# Antibody Fv variants against plasmid maintenance system killer protein

The target was the bacterial plasmid maintenance system killer protein.

Target sequence: MEIISYGNKETEIFDIDGKIGTKCKWSQVEKIARRKLDILIYGQTIEDFKIPPNNKFKWLKENLAGFASIRINDQWRIIFKINKNNQLEEVEITDYH

Starting Fv, with heavy (HC) and light (LC) chains each numbered sequentially: VH: QVQLQESGPGLVKPSETLSLTCTVSGFSVSDYNNHWVRQAPGKGLEWLGVILDLEKAAYNTPFTSRLTISVDTSKNQFSLKLSSVTAADTAVYYCARLEAYALDHWGQGTLVTVSS VL: EIVLTQSPDFQSVTPKEKVTITCRASQSVGRRLHWYQQKPDQSPKLLIKHVSTLDSGIPSRFSGSGSGTDFTLTINSLEAEDAATYYCQQTTLAPVTFGQGTKLEIK

Co-folded model of the target and the binder:
């Protein structure tokens, strides 16, 4: 799905420019993060995001209601919204905590 | 040194399955998104697909029913199988590694001819 | 899918001249447009990534520019070794697509 906006600058610089920003806290998972972002980009439906099962795709609740997530590792995940045109908004690599 | 090398039969009969393997060195096959691209004689480049994870691949639309891309991490290899081939599948087949959204390293390519 | 149309299809050029190759996308591809060089009987070689970033070891006579749907590869002071076919590629939307290619020959 097309990504039209990002939740923070570090994710934007990484996805658009292929670079790790100076304030990036997840540089150690750069390769995994690239693979997971590519699953979002090459995926055409929500079902594509559920494969592999280790993505642990889910809809978030509470203060993140409206966001979906896929797992990078035990610390990091990608969160995003899906609009009515099947475009991804507010894409962000973030800590679970 | 990063290297990719295609291997497999150079001649395949119509209706059979084309099977190729890409052996990589200088990087782990599981650390990068690895692609297959082909080029018919005298024609341009055609993207076939990518292996995104051990269990996840994406394919170009015309190939979704015939193409399987897979990975063997123990051999540091990824593979292509294209079923029900015709003369239109005659091409040079390339494997390539994605880094920072571009295919930064390519194999030398292998010609596969589909002929009876 | 995004169609990339290159211009010209073929050009015969004199060494040391400036050469411009264009790539037009059927819709915006952002910055995920890349350029490859393919010499006869060789595999493609990455020249430029993200519109304008030269890959490691690529001579500075190569440059890229553009935005939205219109992109340009420029070769300043063409060398004989630059005789090749050049392809643009987008990686913004699946499926990944290439331009049809531009063949440069040296006079």
């Amino acid at each position: 799905m097309e990504i039209i906006s990002y939740g923070n600058k570090e994710t934007e610089i990484f996805d658009i420019d292929g670079k790790i920003g100076t304030k990036c806290k997840w540089s150690q998972v750069e390769k995994i993060a690239r693979r997971k972002l590519d699953i979002l980009i090459y995926g055409q439906t929500i079902e594509d995001f559920k494969i592999p099962p280790n993505n642990k795709f889910k809809w978030l609740k509470e203060n993140l209601a409206g966001f979906a997530s896929i797992r990078i590792n035990d610390q990091w995940r990608i969160i995003f919204k899906i609009n009515k045109n099947n475009q991804l908004e507010e894409v962000e690599i973030t800590d679970y905590h | 040194q990063v290297q990719l090398q295609e291997s497999g039969p150079g001649l395949v009969k119509p209706s059979e399955t084309l099977s190729l393997t890409c052996t990589v060195s200088g990087f782990s096959v599981s650390d990068y998104n690895n692609h297959w691209v082909r080029q018919a004689p005298g024609k341009g480049l055609e993207w076939l697909g990518v292996i995104l994870d051990l269990e996840k691949a994406a394919y170009n639309t015309p190939f979704t029913s015939r193409l399987t891309i897979s990975v063997d991490t123990s051999k540091n290899q990824f593979s292509l199988k294209l079923s029900s081939v015709t003369a239109a599948d005659t091409a040079v087949y390339y494997c390539a590694r994605l880094e920072a959204y571009a295919l930064d390293h390519w194999g030398q390519g292998t010609l596969v001819t589909v002929s009876s | 899918e995004i169609v990339l149309t290159q211009s010209p299809d073929f050009q015969s050029v004199t060494p040391k001249e400036k050469v411009t190759i264009t790539c037009r996308a059927s819709q915006s591809v952002g910055r995920r447009l890349h350029w490859y060089q393919q010499k006869p009987d060789q595999s493609p070689k990455l020249l430029i990534k993200h519109v304008s970033t030269l890959d490691s070891g690529i001579p500075s006579r190569f440059s890229g520019s553009g935005s939205g749907t219109d992109f340009t590869l420029t070769i300043n002071s063409l060398e004989a070794e630059d005789a090749a076919t050049y392809y643009c590629q987008q990686t913004t939307l699946a499926p990944v697509t290439f331009g049809q290619g531009t063949k440069l020959e040296i006079k």

All structures and effects on binding were computed, and none was tested by experiment.

## Round 1: HC A100L

HC A100L made predicted binding stronger. The alanine, in CDR-H3, had no consistent contact with the target, whereas the leucine packed against target R34, and neighboring HC Y101 gained contact with target G18. The longer side chain probably helped by reaching the nonpolar stem of the arginine. This variant became the current lead.

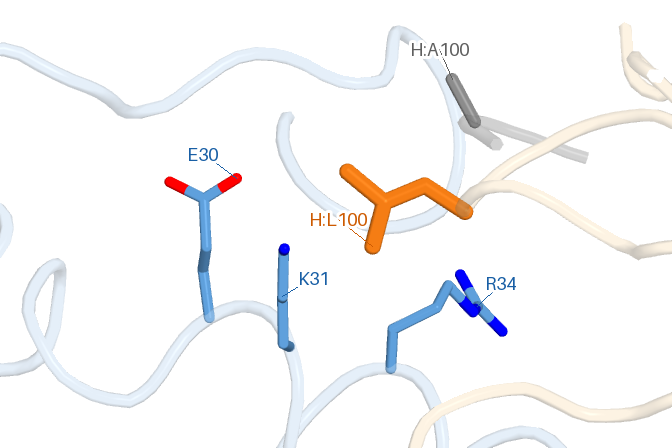
HC A100L near target E30, K31 and R34, with the old side chain gray, the new one orange and target residues blue. Here and below, any dashes link polar atoms that lie close in one sampled model; some don't hold up in repeat predictions, and the text doesn't count them.

## Round 2: HC L100V

When HC L100V was applied, modeled binding stayed flat. Valine kept the contact with target R34 and added target F14 and E30, while HC Y32 settled against target K31. The wider contact brought no advantage, suggesting that either branched hydrophobic residue served this spot. Leucine was kept.

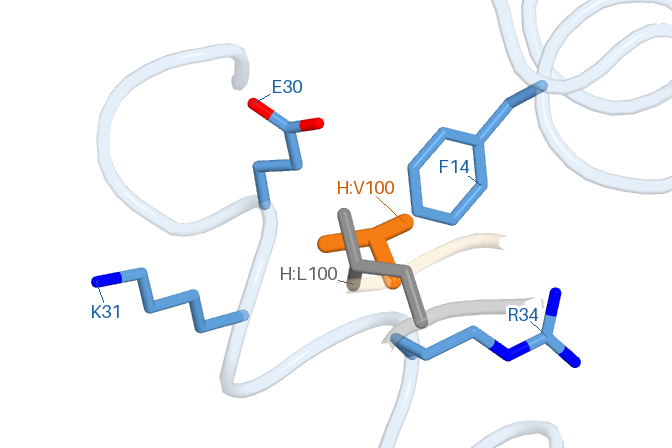
HC L100V near target F14, E30, K31 and R34.

## Round 3: HC S30N

Predicted affinity after HC S30N stood level with that of the current lead. This CDR-H1 residue hydrogen-bonded to target R35 through its backbone both before and after, which may explain why exchanging small polar side chains mattered little. HC N33 also picked up contact with target R35. The mutation was not carried forward.

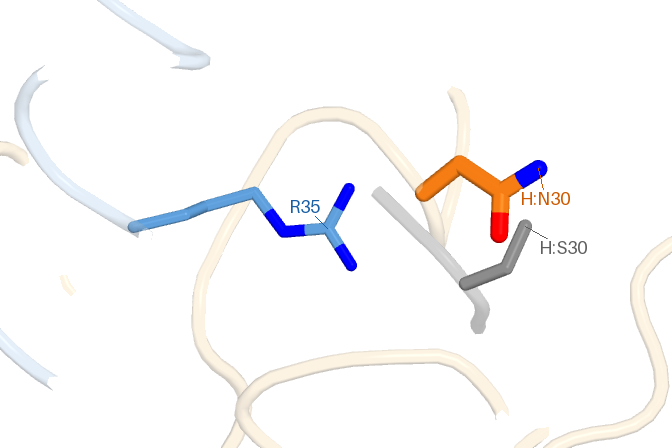
HC S30N beside target R35.

## Round 4: HC D31T

HC D31T made no difference to computed binding. In the current lead, this CDR-H1 aspartate only grazed target R35, and threonine was similarly marginal against target K31 and R35. Removing the charge apparently cost little in this arrangement. A new hydrogen bond from the HC L52 backbone to target R35 gave no net gain, and aspartate stayed.

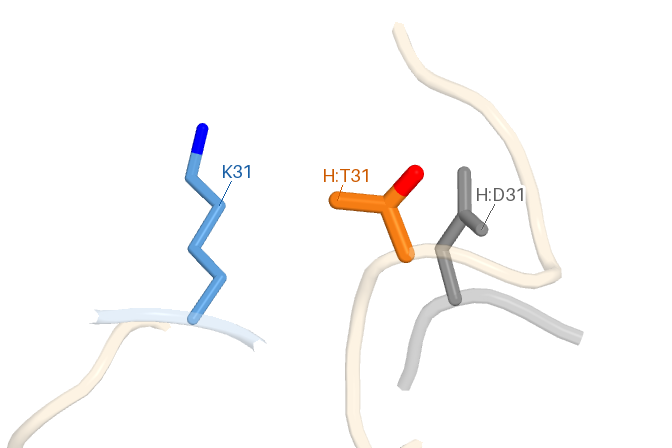
HC D31T beside target K31.

## Round 5: HC A58F

With HC A58F applied, predicted binding went up. The CDR-H2 alanine had scarcely reached target Y42, but phenylalanine packed against target Y42, G43 and D48, plausibly covering surface that a methyl group left open. Elsewhere, HC L100 gained contact with target E30 and K31, and HC Y101 hydrogen-bonded to the backbone of target F14. The variant became the current lead.

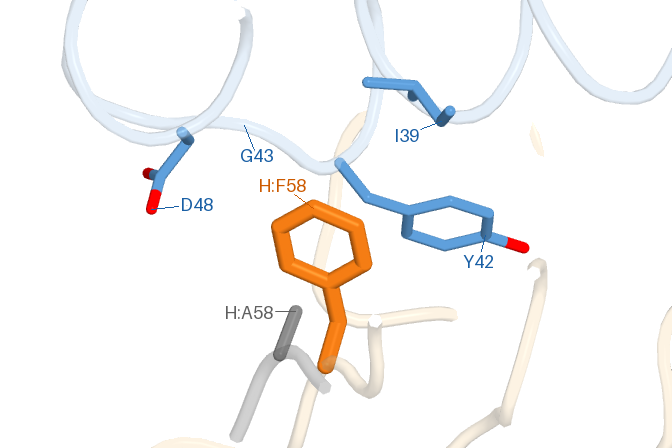
HC A58F near target I39, Y42, G43 and D48.

## Round 6: LC R31Y

Modeled affinity after LC R31Y stood below that of the current lead. The CDR-L1 arginine had rested on target I16 and formed a salt bridge with target D17. Tyrosine preserved only the packing, and HC Y101 lost its packing against target F14. In this pose, a neutral ring probably could not replace the charge pair, and arginine was retained.

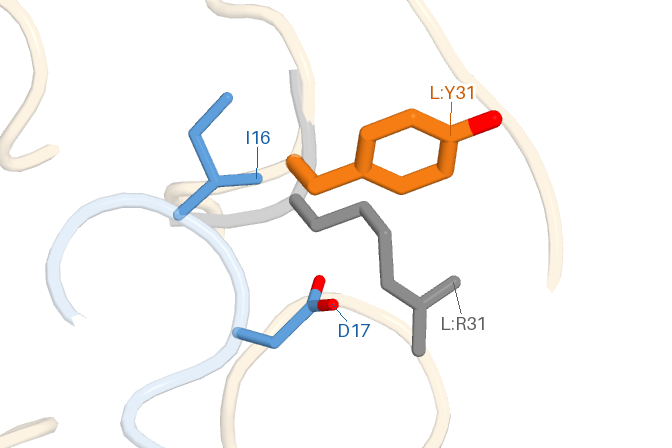
LC R31Y near target I16 and D17.

## Round 7: HC L98S + LC L93R

HC L98S + LC L93R made predicted binding much stronger, and both mutations entered the current lead. In CDR-L3, leucine had simply lain against target E2. Arginine formed a salt bridge with that glutamate and a hydrogen bond to the backbone of target N85. In CDR-H3, HC 98 stayed peripheral, brushing target D38 as leucine and target Y42 as serine.

The Fv also shifted on the target. HC D31 gained a salt bridge with target K31, and HC L100 moved onto target D17 and G18. HC Y32 lost its hydrogen bond to target K31, while HC D53 and HC K56 lost packing against target P52 and D48, respectively. The gain could have come from the new charge pairs or the repositioning, and this round alone could not apportion it between the mutations.

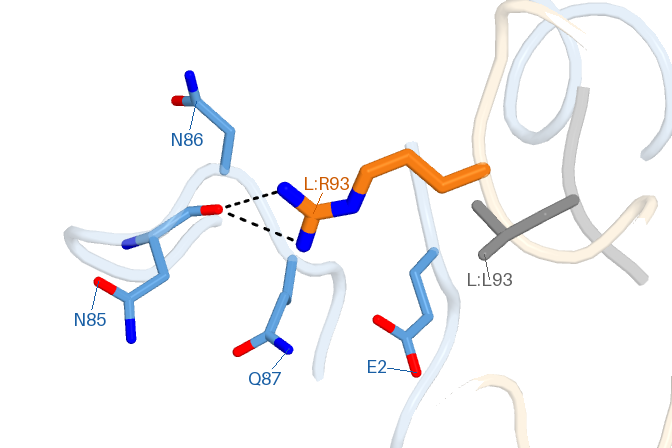
LC L93R near target E2, N85, N86 and Q87.

## Round 8: HC S98D + LC R93H

When HC S98D + LC R93H was applied, computed binding went down. Aspartate gained a hydrogen bond to target Y42. Histidine still touched target E2 but lost the salt bridge, along with the bond to the target N85 backbone. Either those losses or the cost of placing an acid near target D38 might have been responsible. Neither mutation was kept.

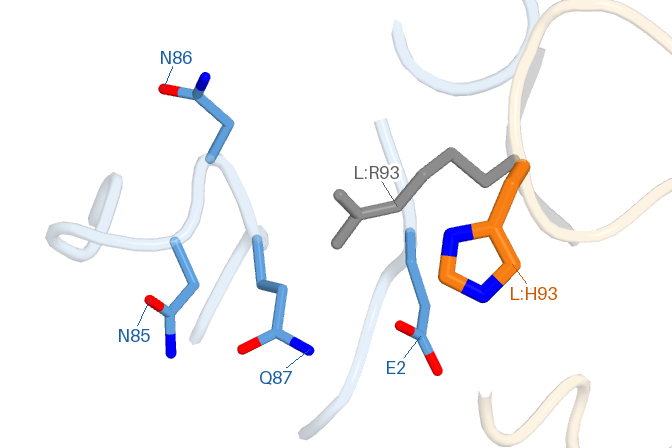
LC R93H near target E2, N85, N86 and Q87.

## Round 9: LC R93T + LC A94G

Predicted affinity after LC R93T + LC A94G matched that of the current lead, which was retained. Threonine traded the arginine's bonds for packing against target M1 and a hydrogen bond to its backbone. Glycine gave up alanine's contact with target Y42 and Q44 but bonded backbone to backbone with target I41, and LC T92 left target E2. Either the new bonds compensated, or the lost contacts had contributed little.

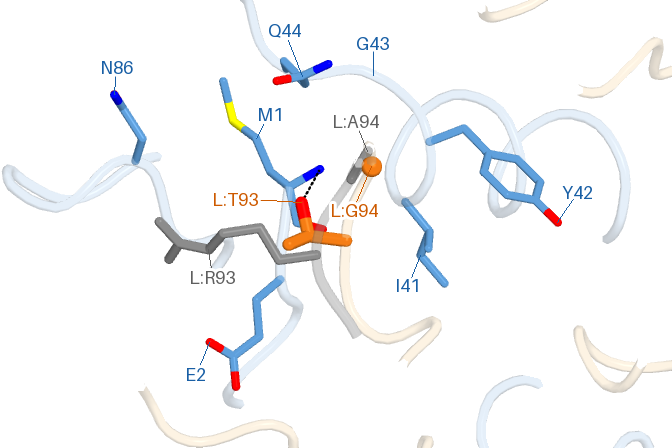
LC R93T + LC A94G near target M1, E2, I41, Y42 and Q44.

## Round 10: HC K56Y

HC K56Y left modeled binding unchanged. The CDR-H2 lysine had leaned on target I51, whereas tyrosine lay against target I39 and P52, and HC F58 lost contact with target D48. This looked like an even exchange of one nonpolar patch for another. Lysine stayed.

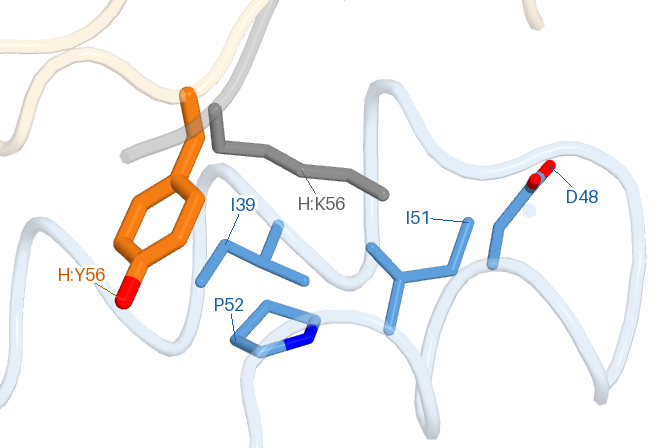
HC K56Y near target I39, D48, I51 and P52.

## Round 11: LC R93Q + LC A94S

With LC R93Q + LC A94S applied, predicted binding held steady. Glutamine touched target E2 without the arginine's bonds. Serine kept the packing against target Y42 and Q44 and added a hydrogen bond to the target Y42 backbone. HC Y101 gained packing with target R34, while LC R32 lost its bond to the target D15 backbone and LC T92 left target E2. Gains and losses seemingly balanced, and the pair was not adopted.

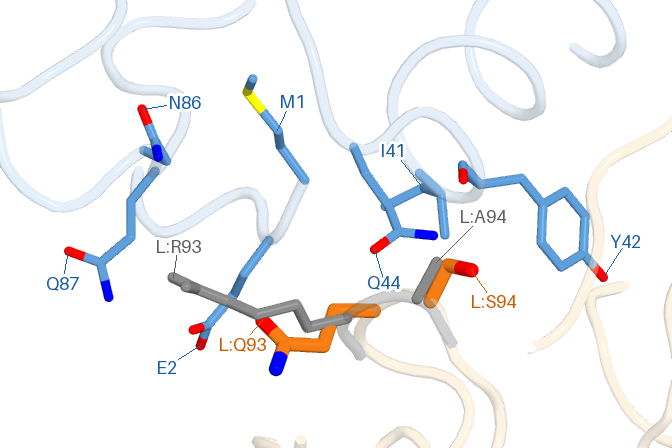
LC R93Q + LC A94S near target M1, E2, I41, Y42 and Q44.

## Round 12: HC F58A

Computed affinity after HC F58A stood level with that of the current lead. The reversion removed the ring's packing against target I39, Y42, G43 and D48, leaving only a glancing contact with target Y42. However, HC K56 gained contact with target I39 and D48, including a salt bridge to the latter. That compensation, in the shifted pose, may explain why a ring that helped in round 5 was now dispensable. The current lead kept phenylalanine.

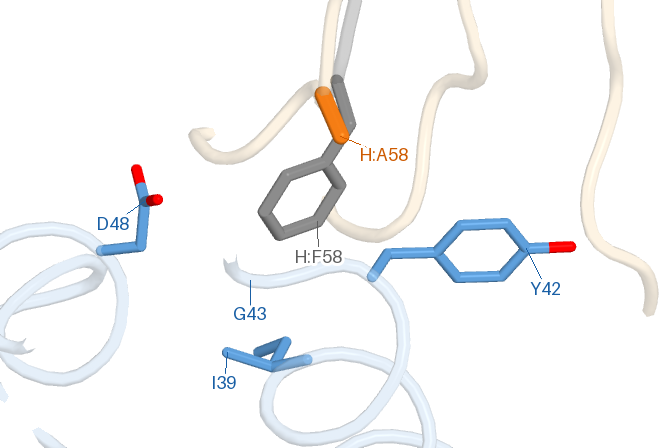
HC F58A near target I39, Y42, G43 and D48.

## Round 13: LC R31M

LC R31M made predicted binding no different. By now the arginine only skimmed target I16 and no longer paired with target D17, and methionine made no lasting contact. Unlike in round 6, there was no salt bridge to lose, which probably accounted for the tolerance. Arginine remained.

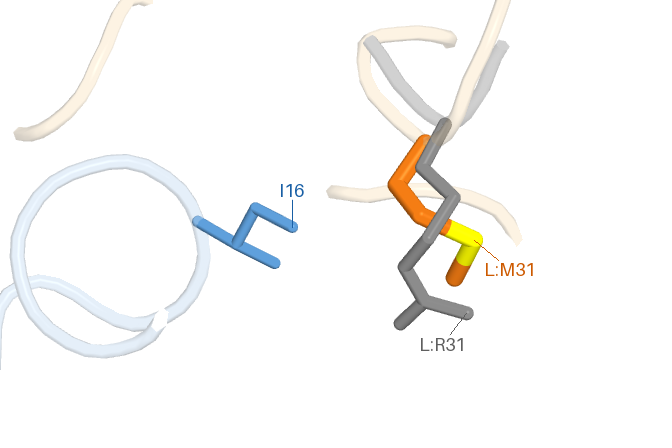
LC R31M beside target I16.

## Round 14: LC R93L

When LC R93L was applied, modeled binding stayed flat. Leucine packed against target M1 instead of bonding to target E2 and N85, and HC Y101 gained packing with target R34. Because this variant held the round 7 gain with only HC L98S remaining from that pair, it pointed to the serine as the main contributor. Its slight contact did not explain the effect, though removing bulk may have let the Fv settle differently. The current lead kept arginine.

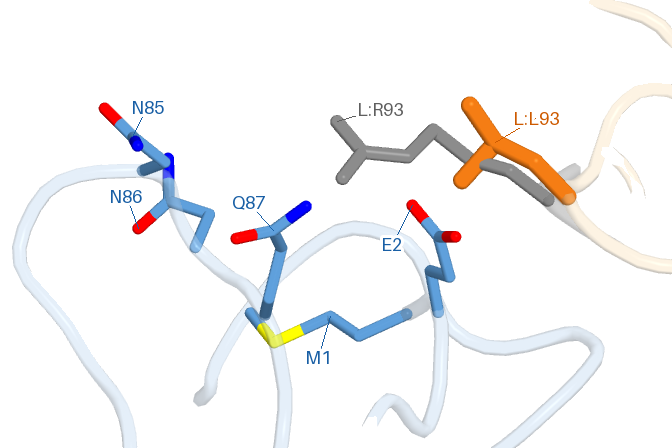
LC R93L near target M1, E2, N85, N86 and Q87.

## Round 15: HC E55F

Expected affinity after HC E55F was on a par with that of the current lead. The CDR-H2 glutamate had hardly met target P52, and phenylalanine did no more than brush target I51. The position seemed too peripheral for either charge or aromatic bulk to count, and glutamate stayed.

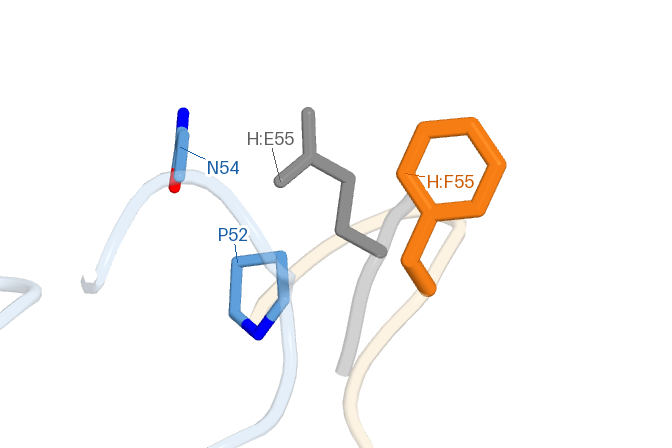
HC E55F near target P52 and N54.

## Round 16: HC Y59F + HC S98N

HC Y59F + HC S98N made predicted binding weaker. Before and after, HC 59 in CDR-H2 only grazed target Q44, as HC 98 did target Y42, and LC R31 even regained its salt bridge with target D17. The contacts did not explain the decline. A need for a small residue at HC 98 would fit rounds 7 and 8, but the lost tyrosine hydroxyl could not be excluded. Both mutations were dropped.

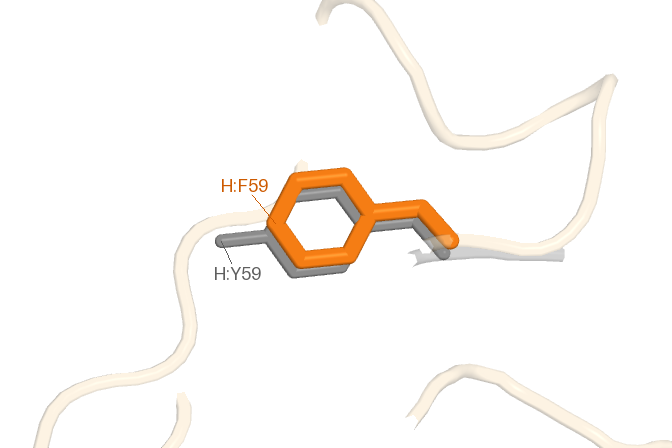
HC Y59F, with no target residue near enough to be drawn.

## Round 17: HC K56E + HC Y101W

With HC K56E + HC Y101W applied, computed binding fell sharply. The CDR-H3 tyrosine had hydrogen-bonded to target R34 and D38 while packing against target D38, I41 and Y42. Tryptophan kept the bond to target D38 and lay against target D15, I41 and Y42, but lost the bond to target R34. At HC 56, glutamate touched target P52 in place of I51. HC F58 lost target D48, and LC R32 exchanged its hydrogen bond to the target D15 backbone for one to target Y6.

The larger ring may have fitted poorly, or glutamate may have been repelled by target D48. The mutations were not tested separately, and neither was kept.

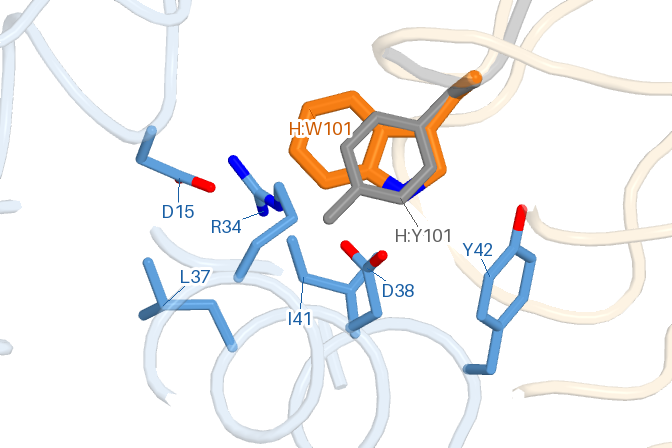
HC Y101W near target D15, R34, L37, D38, I41 and Y42.

## Round 18: HC N33G

Predicted affinity after HC N33G stood level with that of the current lead. The CDR-H1 asparagine had hydrogen-bonded to target D38, whereas glycine made no stable contact. LC R31 gained packing with target I16, and LC R32 lost its bond to the target D15 backbone. The asparagine's bond seemed expendable, perhaps because HC Y101 also engaged target D38. The mutation was not adopted.

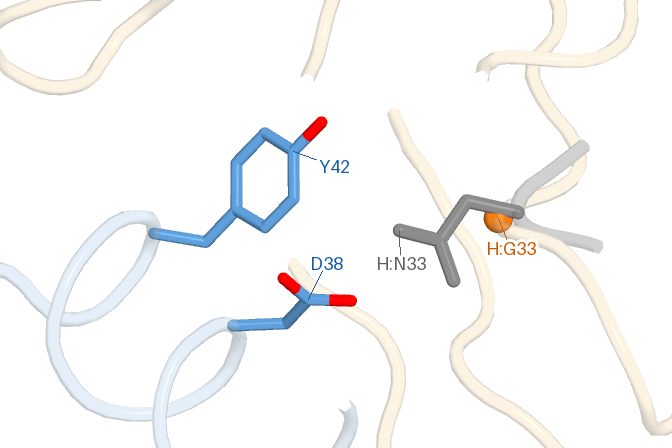
HC N33G near target D38 and Y42.

## The best design and what the predictions favored

The best design was the round 7 variant, carrying HC A58F + HC L98S + HC A100L + LC L93R. Its predicted binding was far stronger than that of the starting Fv, and its interface was modeled with confidence.

Final sequence: VH: QVQLQESGPGLVKPSETLSLTCTVSGFSVSDYNNHWVRQAPGKGLEWLGVILDLEKAFYNTPFTSRLTISVDTSKNQFSLKLSSVTAADTAVYYCARSELYALDHWGQGTLVTVSS VL: EIVLTQSPDFQSVTPKEKVTITCRASQSVGRRLHWYQQKPDQSPKLLIKHVSTLDSGIPSRFSGSGSGTDFTLTINSLEAEDAATYYCQQTTRAPVTFGQGTKLEIK

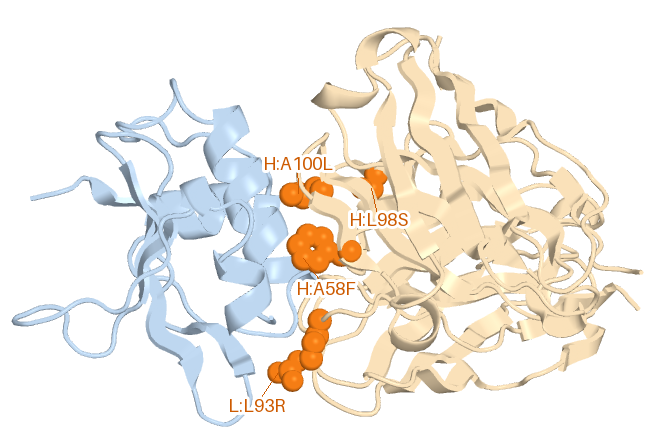
The whole final complex, with the target pale blue, the binder pale orange and side chains that differ from the start as orange spheres.

The predictions favored a binder that covered the helical stretch from target K31 to Y42. HC H35, W47, V50, L52, F58 and Y101, together with LC A94, surrounded target Y42 with largely aromatic and aliphatic side chains, and HC Y101 also hydrogen-bonded to target R34 and D38. Complementary charges flanked this core, pairing HC D31 with target K31, HC D53 with target R35 and LC R32 with target D15, although these pairs were not directly tested in the final pose.

The best-supported preferences were a branched hydrophobic residue, leucine or valine, at HC 100 and, by inference, a small one such as serine at HC 98. Phenylalanine at HC 58 and arginine at LC 31 mattered before the pose shifted but were replaceable afterward. HC 30, 33 and 55 and LC 93 and 94 tolerated change without predicted gain, so an added or lost contact was by itself a poor guide.

The predictions argued against tyrosine at LC 31 wherever arginine could reach target D17. On evidence from paired mutations only, they also favored avoiding aspartate or asparagine at HC 98 and, most strongly, the combination of glutamate at HC 56 with tryptophan at HC 101.